# Side-chain replacements in a minibinder against a Clostridium DUF218 protein

The target was a DUF218 domain-containing protein from Clostridium.

Target sequence: MFDVIIILGFPALQDGKPSPIMRERVIKAVELFNKGYASNIICSGGGVYNKYIEADIMANFAESLGIPNSCLIKEGKSRNTYENIKNSIKIMEQRNWLSAMVVTSPWHIRRSNYFLSKCSIKYEMEKSDYPGEFSCFYIAAMYIWESYIMLKTKIKKH

Starting binder sequence: MRSDEFRRLRKRFIQAAIRYHSLVERQRRSGGRLTPEERREMRRLEREIYALALLMLRAALEELQ

Predicted starting complex, target first:
Amino acid sequence: MFDVIIILGFPALQDGKPSPIMRERVIKAVELFNKGYASNIICSGGGVYNKYIEADIMANFAESLGIPNSCLIKEGKSRNTYENIKNSIKIMEQRNWLSAMVVTSPWHIRRSNYFLSKCSIKYEMEKSDYPGEFSCFYIAAMYIWESYIMLKTKIKKH
Amino acid sequence: MRSDEFRRLRKRFIQAAIRYHSLVERQRRSGGRLTPEERREMRRLEREIYALALLMLRAALEELQ
């Protein structure tokens, strides 16, 4: 059992509904919660790319899937993956939580693990499913995008 | 490529992805029925997203040289 599940955010649709990526991440987190892996969920993500705070959209969607509101924690200030992780860890520290399951998309696992491996928490990465409506061409673009980000992150070492 | 330029391209990539996701979802809800303009925009966004991903990756690889 882990102290918390963390959902790494992705932008909502222009109408404020969960995007296919956000949808699959929340569904996976709800599955883990219902299996008893943790009793709380941190929804982490801000409103950098549209007017909707990702954390709010994710938490509302998780609640609609049966998660009690009291088990949902919104981290809505983050502007990128590094901040999502940093700010979620601050919430963990405030709660004396030491272990987390971290949910994100398959193409995003490597970059998330890179940042998390530098933190002093026990964690396990959990990947969401591929959205069924995405073509293999578009999924390839996502992996290419993540490769670019990883290269930039490693070039710009701390 | 400058770090400000990379930041702008990443924002453009994500914004294009959000628009693309909206069209993909509308297509799903309508049983595949998009207007010709929407279908053209969806294809344009897919090409733009892929081109931006490759451009940014190529530029990052060149910085290693």

All structures were predicted, and every statement about binding was inferred from them rather than measured.

Trial 1. Binder Arg10, which lay in helix 1 against target Trp145 and Ile149, was changed to Leu. The variant ranked worse, and the starting sequence remained the working design. Leu10 reached only Trp145, and binder Ile14 lost contact with that ring. A polar side chain may suit this position better than a bulky, purely hydrophobic one.

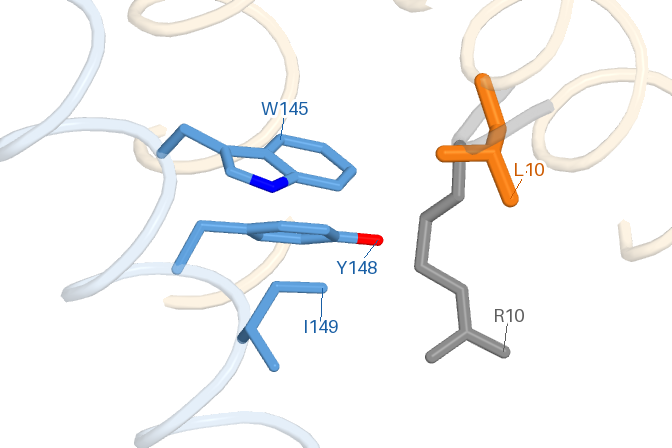
Arg10 to Leu, with the old side chain in gray, the new one in orange, and target Trp145, Tyr148 and Ile149 in blue. Only one of the repeated predictions is pictured each time, with dashes for its possible hydrogen bonds; the text goes by what most predictions agree on, which may be fewer bonds.

Trial 2. Two binder replacements were combined: Arg29 to Lys and Ala53 to Tyr. Arg29 had formed a salt bridge with target Asp15, while Ala53 in helix 2 sat against target Ile144 and Trp145. The modelled interface deteriorated sharply. Lys29 lost the bridge but stayed near the positive target Lys17, and Tyr53 met target Ala141 and Ile144, leaving Trp145. The ring may have been too large for the space, although the two effects were not separated.

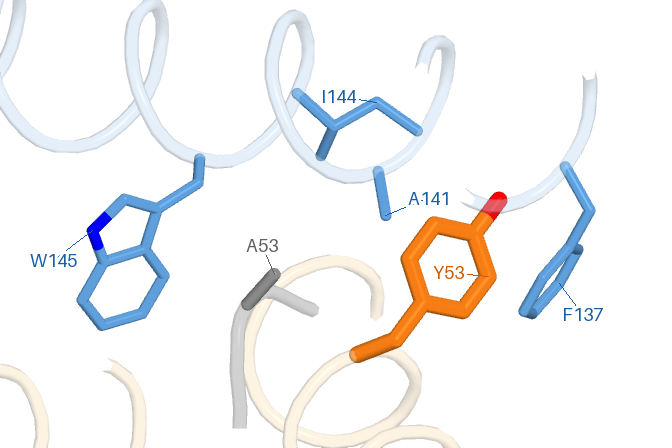
Ala53 to Tyr, with target Phe137, Ala141, Ile144 and Trp145.

Trial 3. Ala53 to Glu was paired with Met56 to Gln in binder helix 2. The alanine had touched target Ile144 and Trp145, and the methionine target Trp145 and Tyr148. This design ranked far lower and could not be placed reliably on the target. Burying polar groups against such a hydrophobic surface was probably costly, but either replacement could have been responsible.

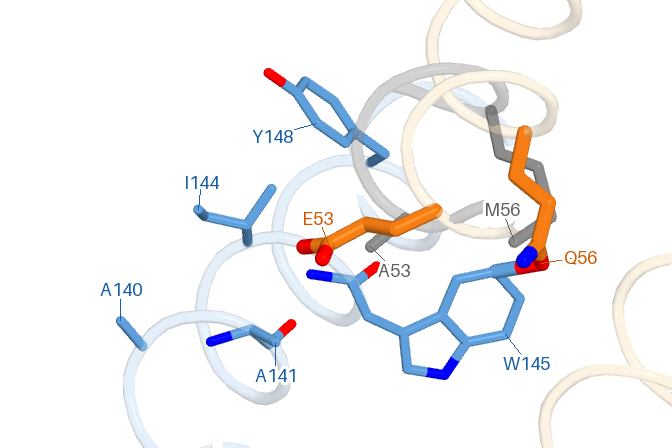
Ala53 to Glu and Met56 to Gln, with target Ile144, Trp145 and Tyr148.

Trial 4. Binder Tyr50, whose ring covered target Phe137, Ala141 and Ile144, was replaced with Thr. The ranking hardly moved, and the replacement was not kept. Thr50 only grazed Phe137 and Ala141, suggesting that the broad aromatic contact was dispensable.

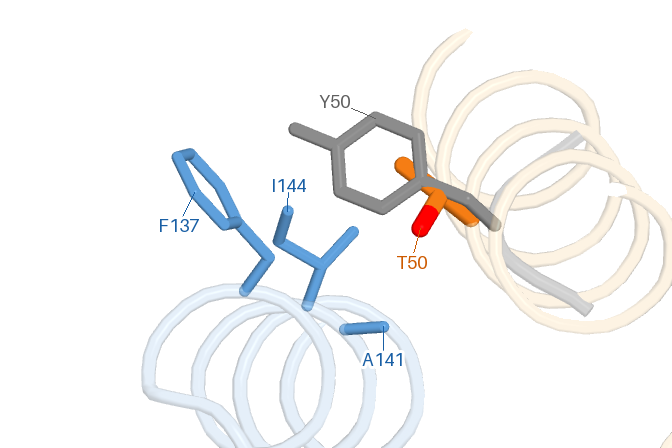
Tyr50 to Thr, with target Phe137, Ala141 and Ile144.

Trial 5. Binder helix 1 received Phe13 to Tyr and Arg29 to Val. Phe13 had rested on target Met142 and Trp145, and Arg29 had paired with target Asp15 close to target Lys17. Predicted binding was essentially unchanged, and neither was retained. Tyr13 stayed on Trp145 and hydrogen-bonded to the backbone of target Ala141, while Val29 made no lasting contact. Removing the arginine eliminated both an attraction and a repulsion, which may have offset each other.

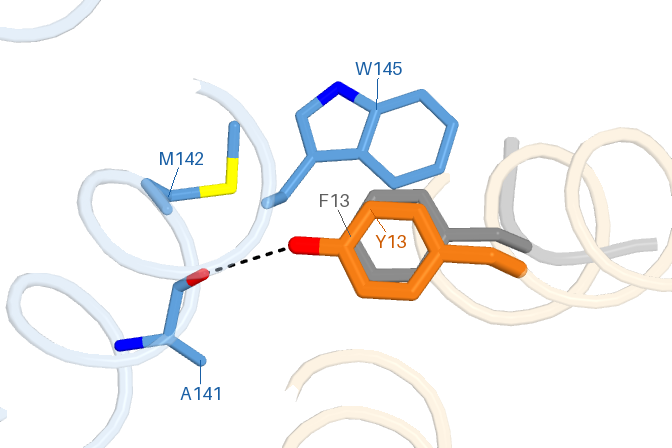
Phe13 to Tyr, with target Ala141, Met142 and Trp145.

Trial 6. Near the binder's C-terminus, Leu64, which touched target Ile155, became Arg. The variant ranked level with the working design and was set aside. Arg64 lay against target Leu151 and Ile155, plausibly using its hydrocarbon stem while leaving the charged tip in solvent.

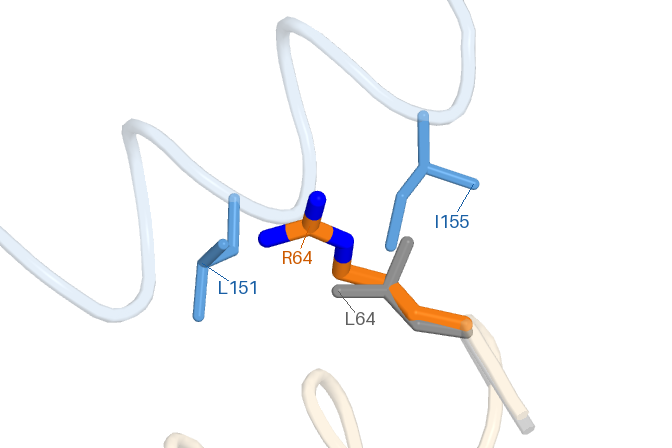
Leu64 to Arg, with target Leu151 and Ile155.

Trial 7. The binder replacements were His21 to Val and Met56 to Trp. His21 had nestled among target Phe10, Pro20, Ile21, Phe134 and Tyr138, hydrogen-bonding to the last, while Met56 lay on target Trp145 and Tyr148. The pair was predicted to impair binding severely, and no dependable bound arrangement emerged. Valine could not supply the histidine's reach or hydrogen bond, and tryptophan may have crowded the target's rings. The trial did not distinguish these explanations.

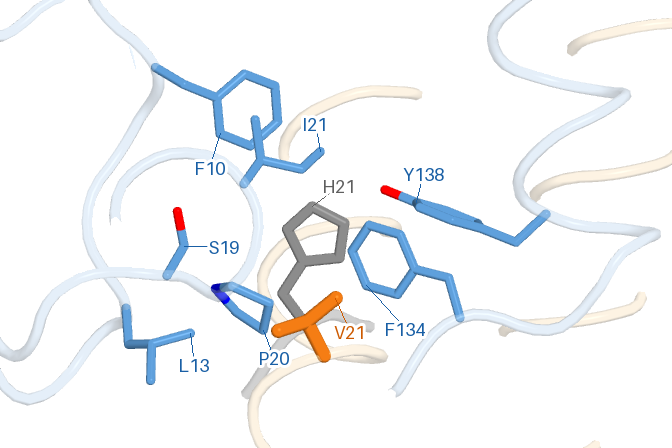
His21 to Val, with target Phe10, Pro20, Ile21, Phe134 and Tyr138.

Trial 8. Binder Leu61, a neighbour of target Leu151 late in helix 2, was changed to Phe. The result ranked about the same, so leucine stayed. Phe61 had no consistent target partner, implying that the original contact contributed little. Binder Ile14 again left target Trp145, this time without an evident penalty.

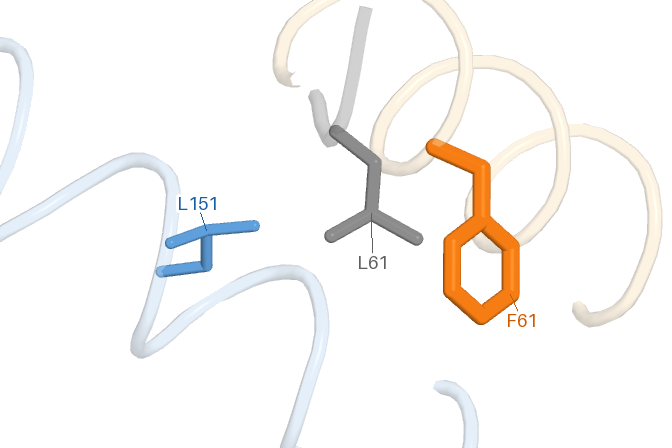
Leu61 to Phe, with target Leu151.

Trial 9. Leu64 to Phe put a ring at the binder position that touched target Ile155. The modelled interface neither improved nor deteriorated appreciably, and the working design stood. Like arginine before it, Phe64 reached both Leu151 and Ile155 of the target. This end of the helix appeared tolerant of quite different chemistry.

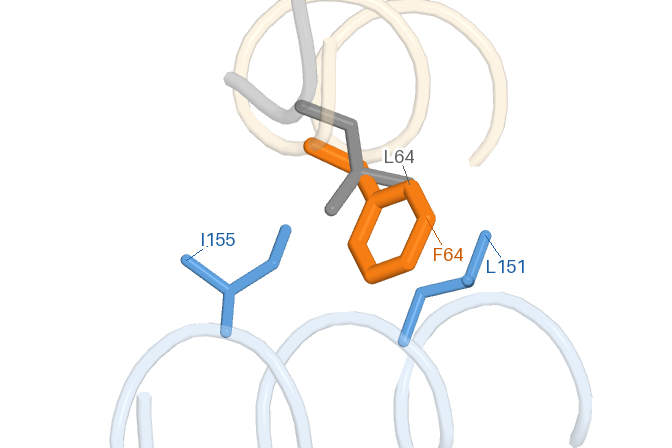
Leu64 to Phe, with target Leu151 and Ile155.

Trial 10. Arg10 to Ile and Ile49 to Met were made together in the binder. Arg10 had contacted target Trp145 and Ile149, and Ile49 target Tyr138. The combination ranked lower. Ile10 met target Trp145 and Tyr148, Met49 remained on Tyr138, and binder Tyr20 gained contact with target Phe134. The resemblance to trial 1 suggested that a bulky aliphatic residue was unfavorable at position 10, though the methionine may have contributed.

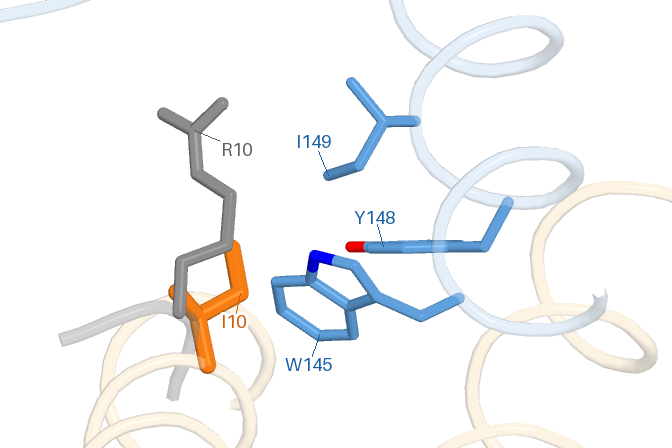
Arg10 to Ile, with target Trp145, Tyr148 and Ile149.

Trial 11. Binder Phe13, set against target Met142 and Trp145, was replaced with Arg. Little change in binding was predicted, and phenylalanine was kept. Arg13 preserved both contacts, perhaps because its long stem and flat guanidinium group could cover much the same surface as a ring.

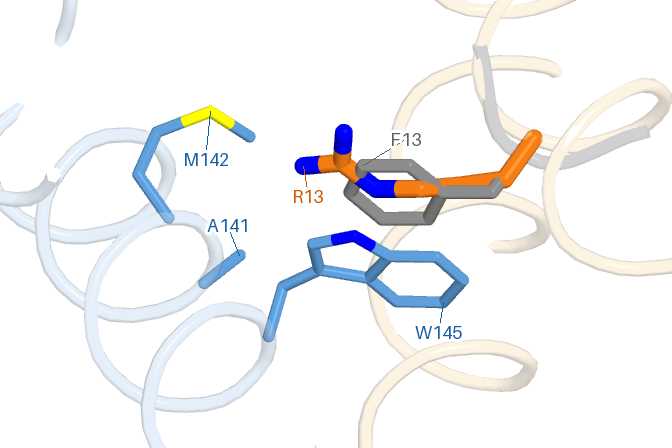
Phe13 to Arg, with target Ala141, Met142 and Trp145.

Trial 12. Leu54 to Val shortened a side chain of binder helix 2 that touched target Ile144. The variant ranked better and became the working design. Val54 still touched Ile144, and binder Ile18 lost contact with target Tyr49, as it also had in neutral and unfavorable trials. The smaller residue may have fitted more comfortably, but the contacts did not explain the gain.

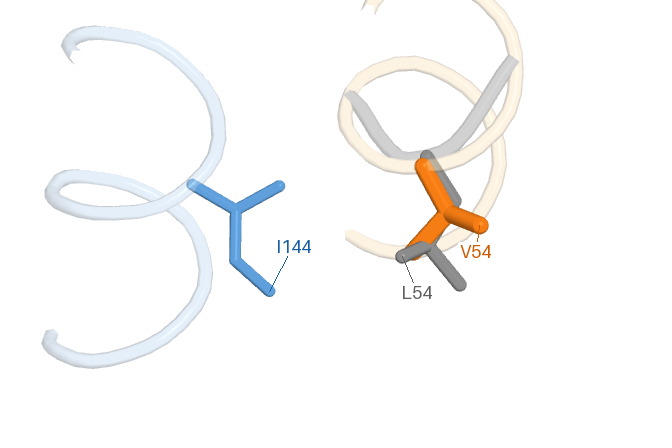
Leu54 to Val, with target Ile144.

Trial 13. With Val54 in place, binder Arg10 was changed to Thr at its contact with target Trp145 and Ile149. The ranking held steady, and arginine was retained. Thr10 merely brushed target Tyr49 and Trp145, while binder Phe6 picked up Ile149. Arginine therefore seemed inessential. Threonine's polarity, or compensation by Phe6, might explain why it was tolerated where leucine had not been.

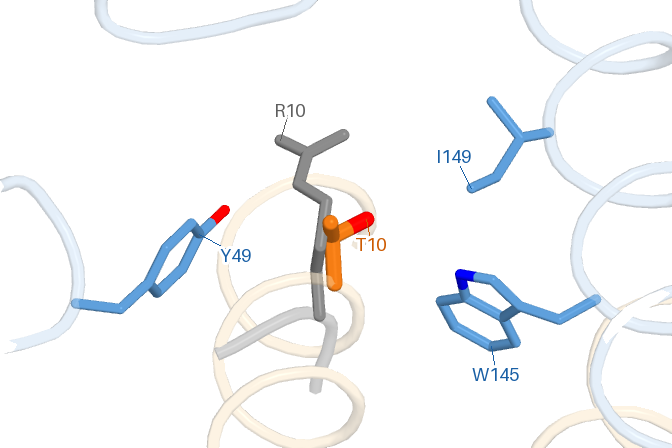
Arg10 to Thr, with target Tyr49, Trp145 and Ile149.

Trial 14. Tyr50 to Phe removed the hydroxyl from the binder ring lying over target Phe137, Ala141 and Ile144. This design ranked about equally and was not carried forward. Phe50 kept the same partners, so the hydroxyl apparently added little, consistent with the earlier tolerance of threonine.

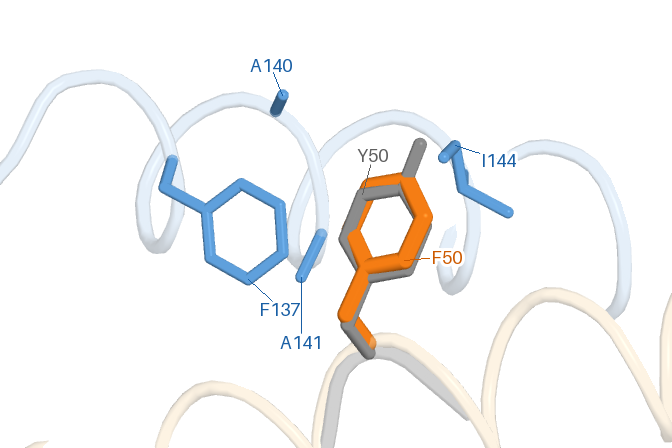
Tyr50 to Phe, with target Phe137, Ala140, Ala141 and Ile144.

Trial 15. Binder Ile14 in helix 1, which leaned on target Tyr49, became Glu. The replacement was predicted to improve binding and joined Val54 in the working design. Glu14 made only glancing contact with Tyr49, and binder Lys11 lost its contact with that residue. No new salt bridge to the target accounted for the result. Glutamate may simply have suited a partly exposed position better than isoleucine.

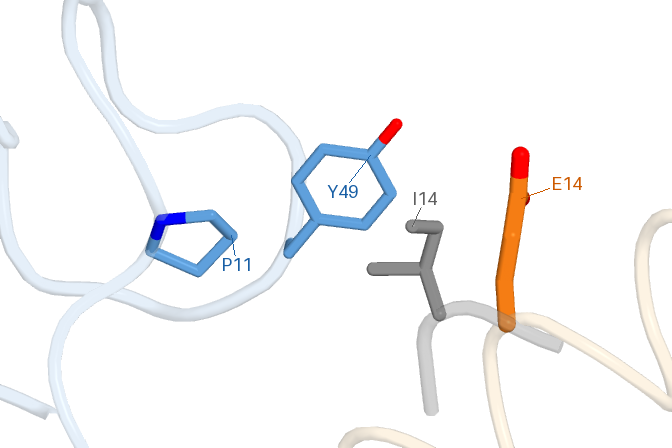
Ile14 to Glu, with target Pro11 and Tyr49.

Trial 16. Binder helix 2 received Met42 to Phe and Ile49 to Thr. Met42 had lacked a stable target contact, whereas Ile49 touched target Tyr138. The modelled interface improved, and both replacements were adopted. Phe42 lightly touched target Glu133, and Thr49 stayed on Tyr138. In helix 1, binder Tyr20 gained a hydrogen bond to the backbone of target Ser135, binder Val24 reached target Pro20, and binder Gln27 reached Glu133. Binder Glu25 no longer lay near the like charge of Glu133, although contacts of binder His21 with target Ile21 and binder Ala60 with target Lys152 were lost. Better seating against the target loop around Glu133 was a likely cause, but neither replacement could be credited alone.

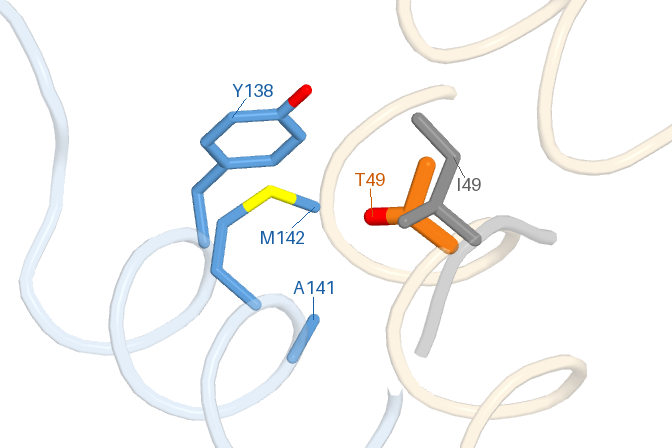
Ile49 to Thr, with target Tyr138, Ala141 and Met142.

Trial 17. Binder Val24, tucked against target Pro20, Glu133 and Phe134, was replaced with Asn. The variant ranked far worse than the working design. Asn24 kept all these neighbours and even added a hydrogen bond to the Glu133 backbone. That bond probably failed to repay the cost of stripping water from an amide beside the nonpolar proline and phenylalanine rings.

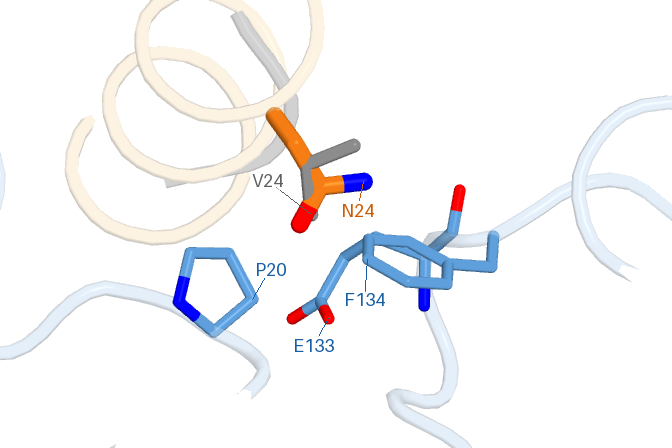
Val24 to Asn, with target Pro20, Glu133 and Phe134.

Trial 18. Phe42 to Trp was combined with Leu57 to Glu in the binder. Phe42 had skimmed target Glu133, and Leu57 had lain against target Ile144, Ser147 and Tyr148. The ranking was much the same, and neither was adopted. Trp42 grazed target Ser135, while Glu57 kept Ile144, left Tyr148 and hydrogen-bonded to Ser147. Elsewhere, binder Val24 lost target Pro20 and binder Ala60 regained target Lys152. The serine hydroxyl may have helped accommodate the carboxylate, though opposing effects of the two replacements could not be excluded.

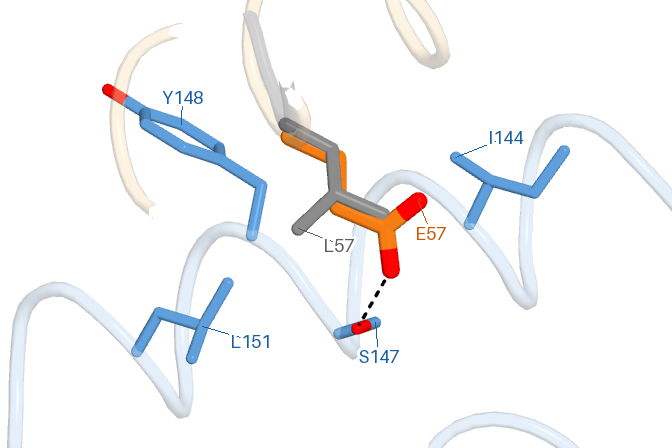
Leu57 to Glu, with target Ile144, Ser147, Tyr148 and Leu151.

The best design overall came from trial 16 and carried Ile14 to Glu, Met42 to Phe, Ile49 to Thr and Leu54 to Val. It ranked far higher than the starting design, and its interface was predicted with confidence.

Final binder sequence: MRSDEFRRLRKRFEQAAIRYHSLVERQRRSGGRLTPEERREFRRLERETYALAVLMLRAALEELQ

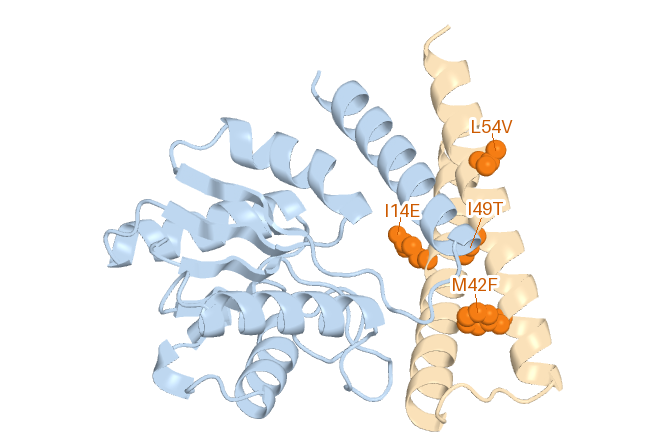
The final complex, with the target in pale blue, the binder in pale orange and the side chains that differ from the start as orange spheres.

Overall, the predictions favored a binder that engaged two regions of the target. Around target Pro20, Phe134 and Tyr138, the interface was carried by binder Tyr20 and His21, both rings able to hydrogen-bond, and by a compact nonpolar residue at position 24. Along the target helix bearing Ile144, Trp145 and Tyr148, the favored binder surface combined small Ala53 and Val54 with flexible, hydrophobic Met56. The evidence for binder positions 24 and 54 came from single replacements, whereas that for 21, 53 and 56 came only from pairs, and Tyr20 was never varied. Salt bridges from binder Glu25, Arg29 and Glu63 to target Arg23, Asp15 and Lys152, respectively, flanked these regions.

The predictions also favored glutamate at binder position 14 and the pairing of Phe42 with Thr49, while positions 13, 50, 61 and 64 accepted alternatives without benefit. They argued against asparagine at 24 and a bulky aliphatic residue at 10 and, less certainly, against removing His21 or adding bulk or polarity at 53 and 56. An added contact or hydrogen bond was not in itself enough to improve predicted binding.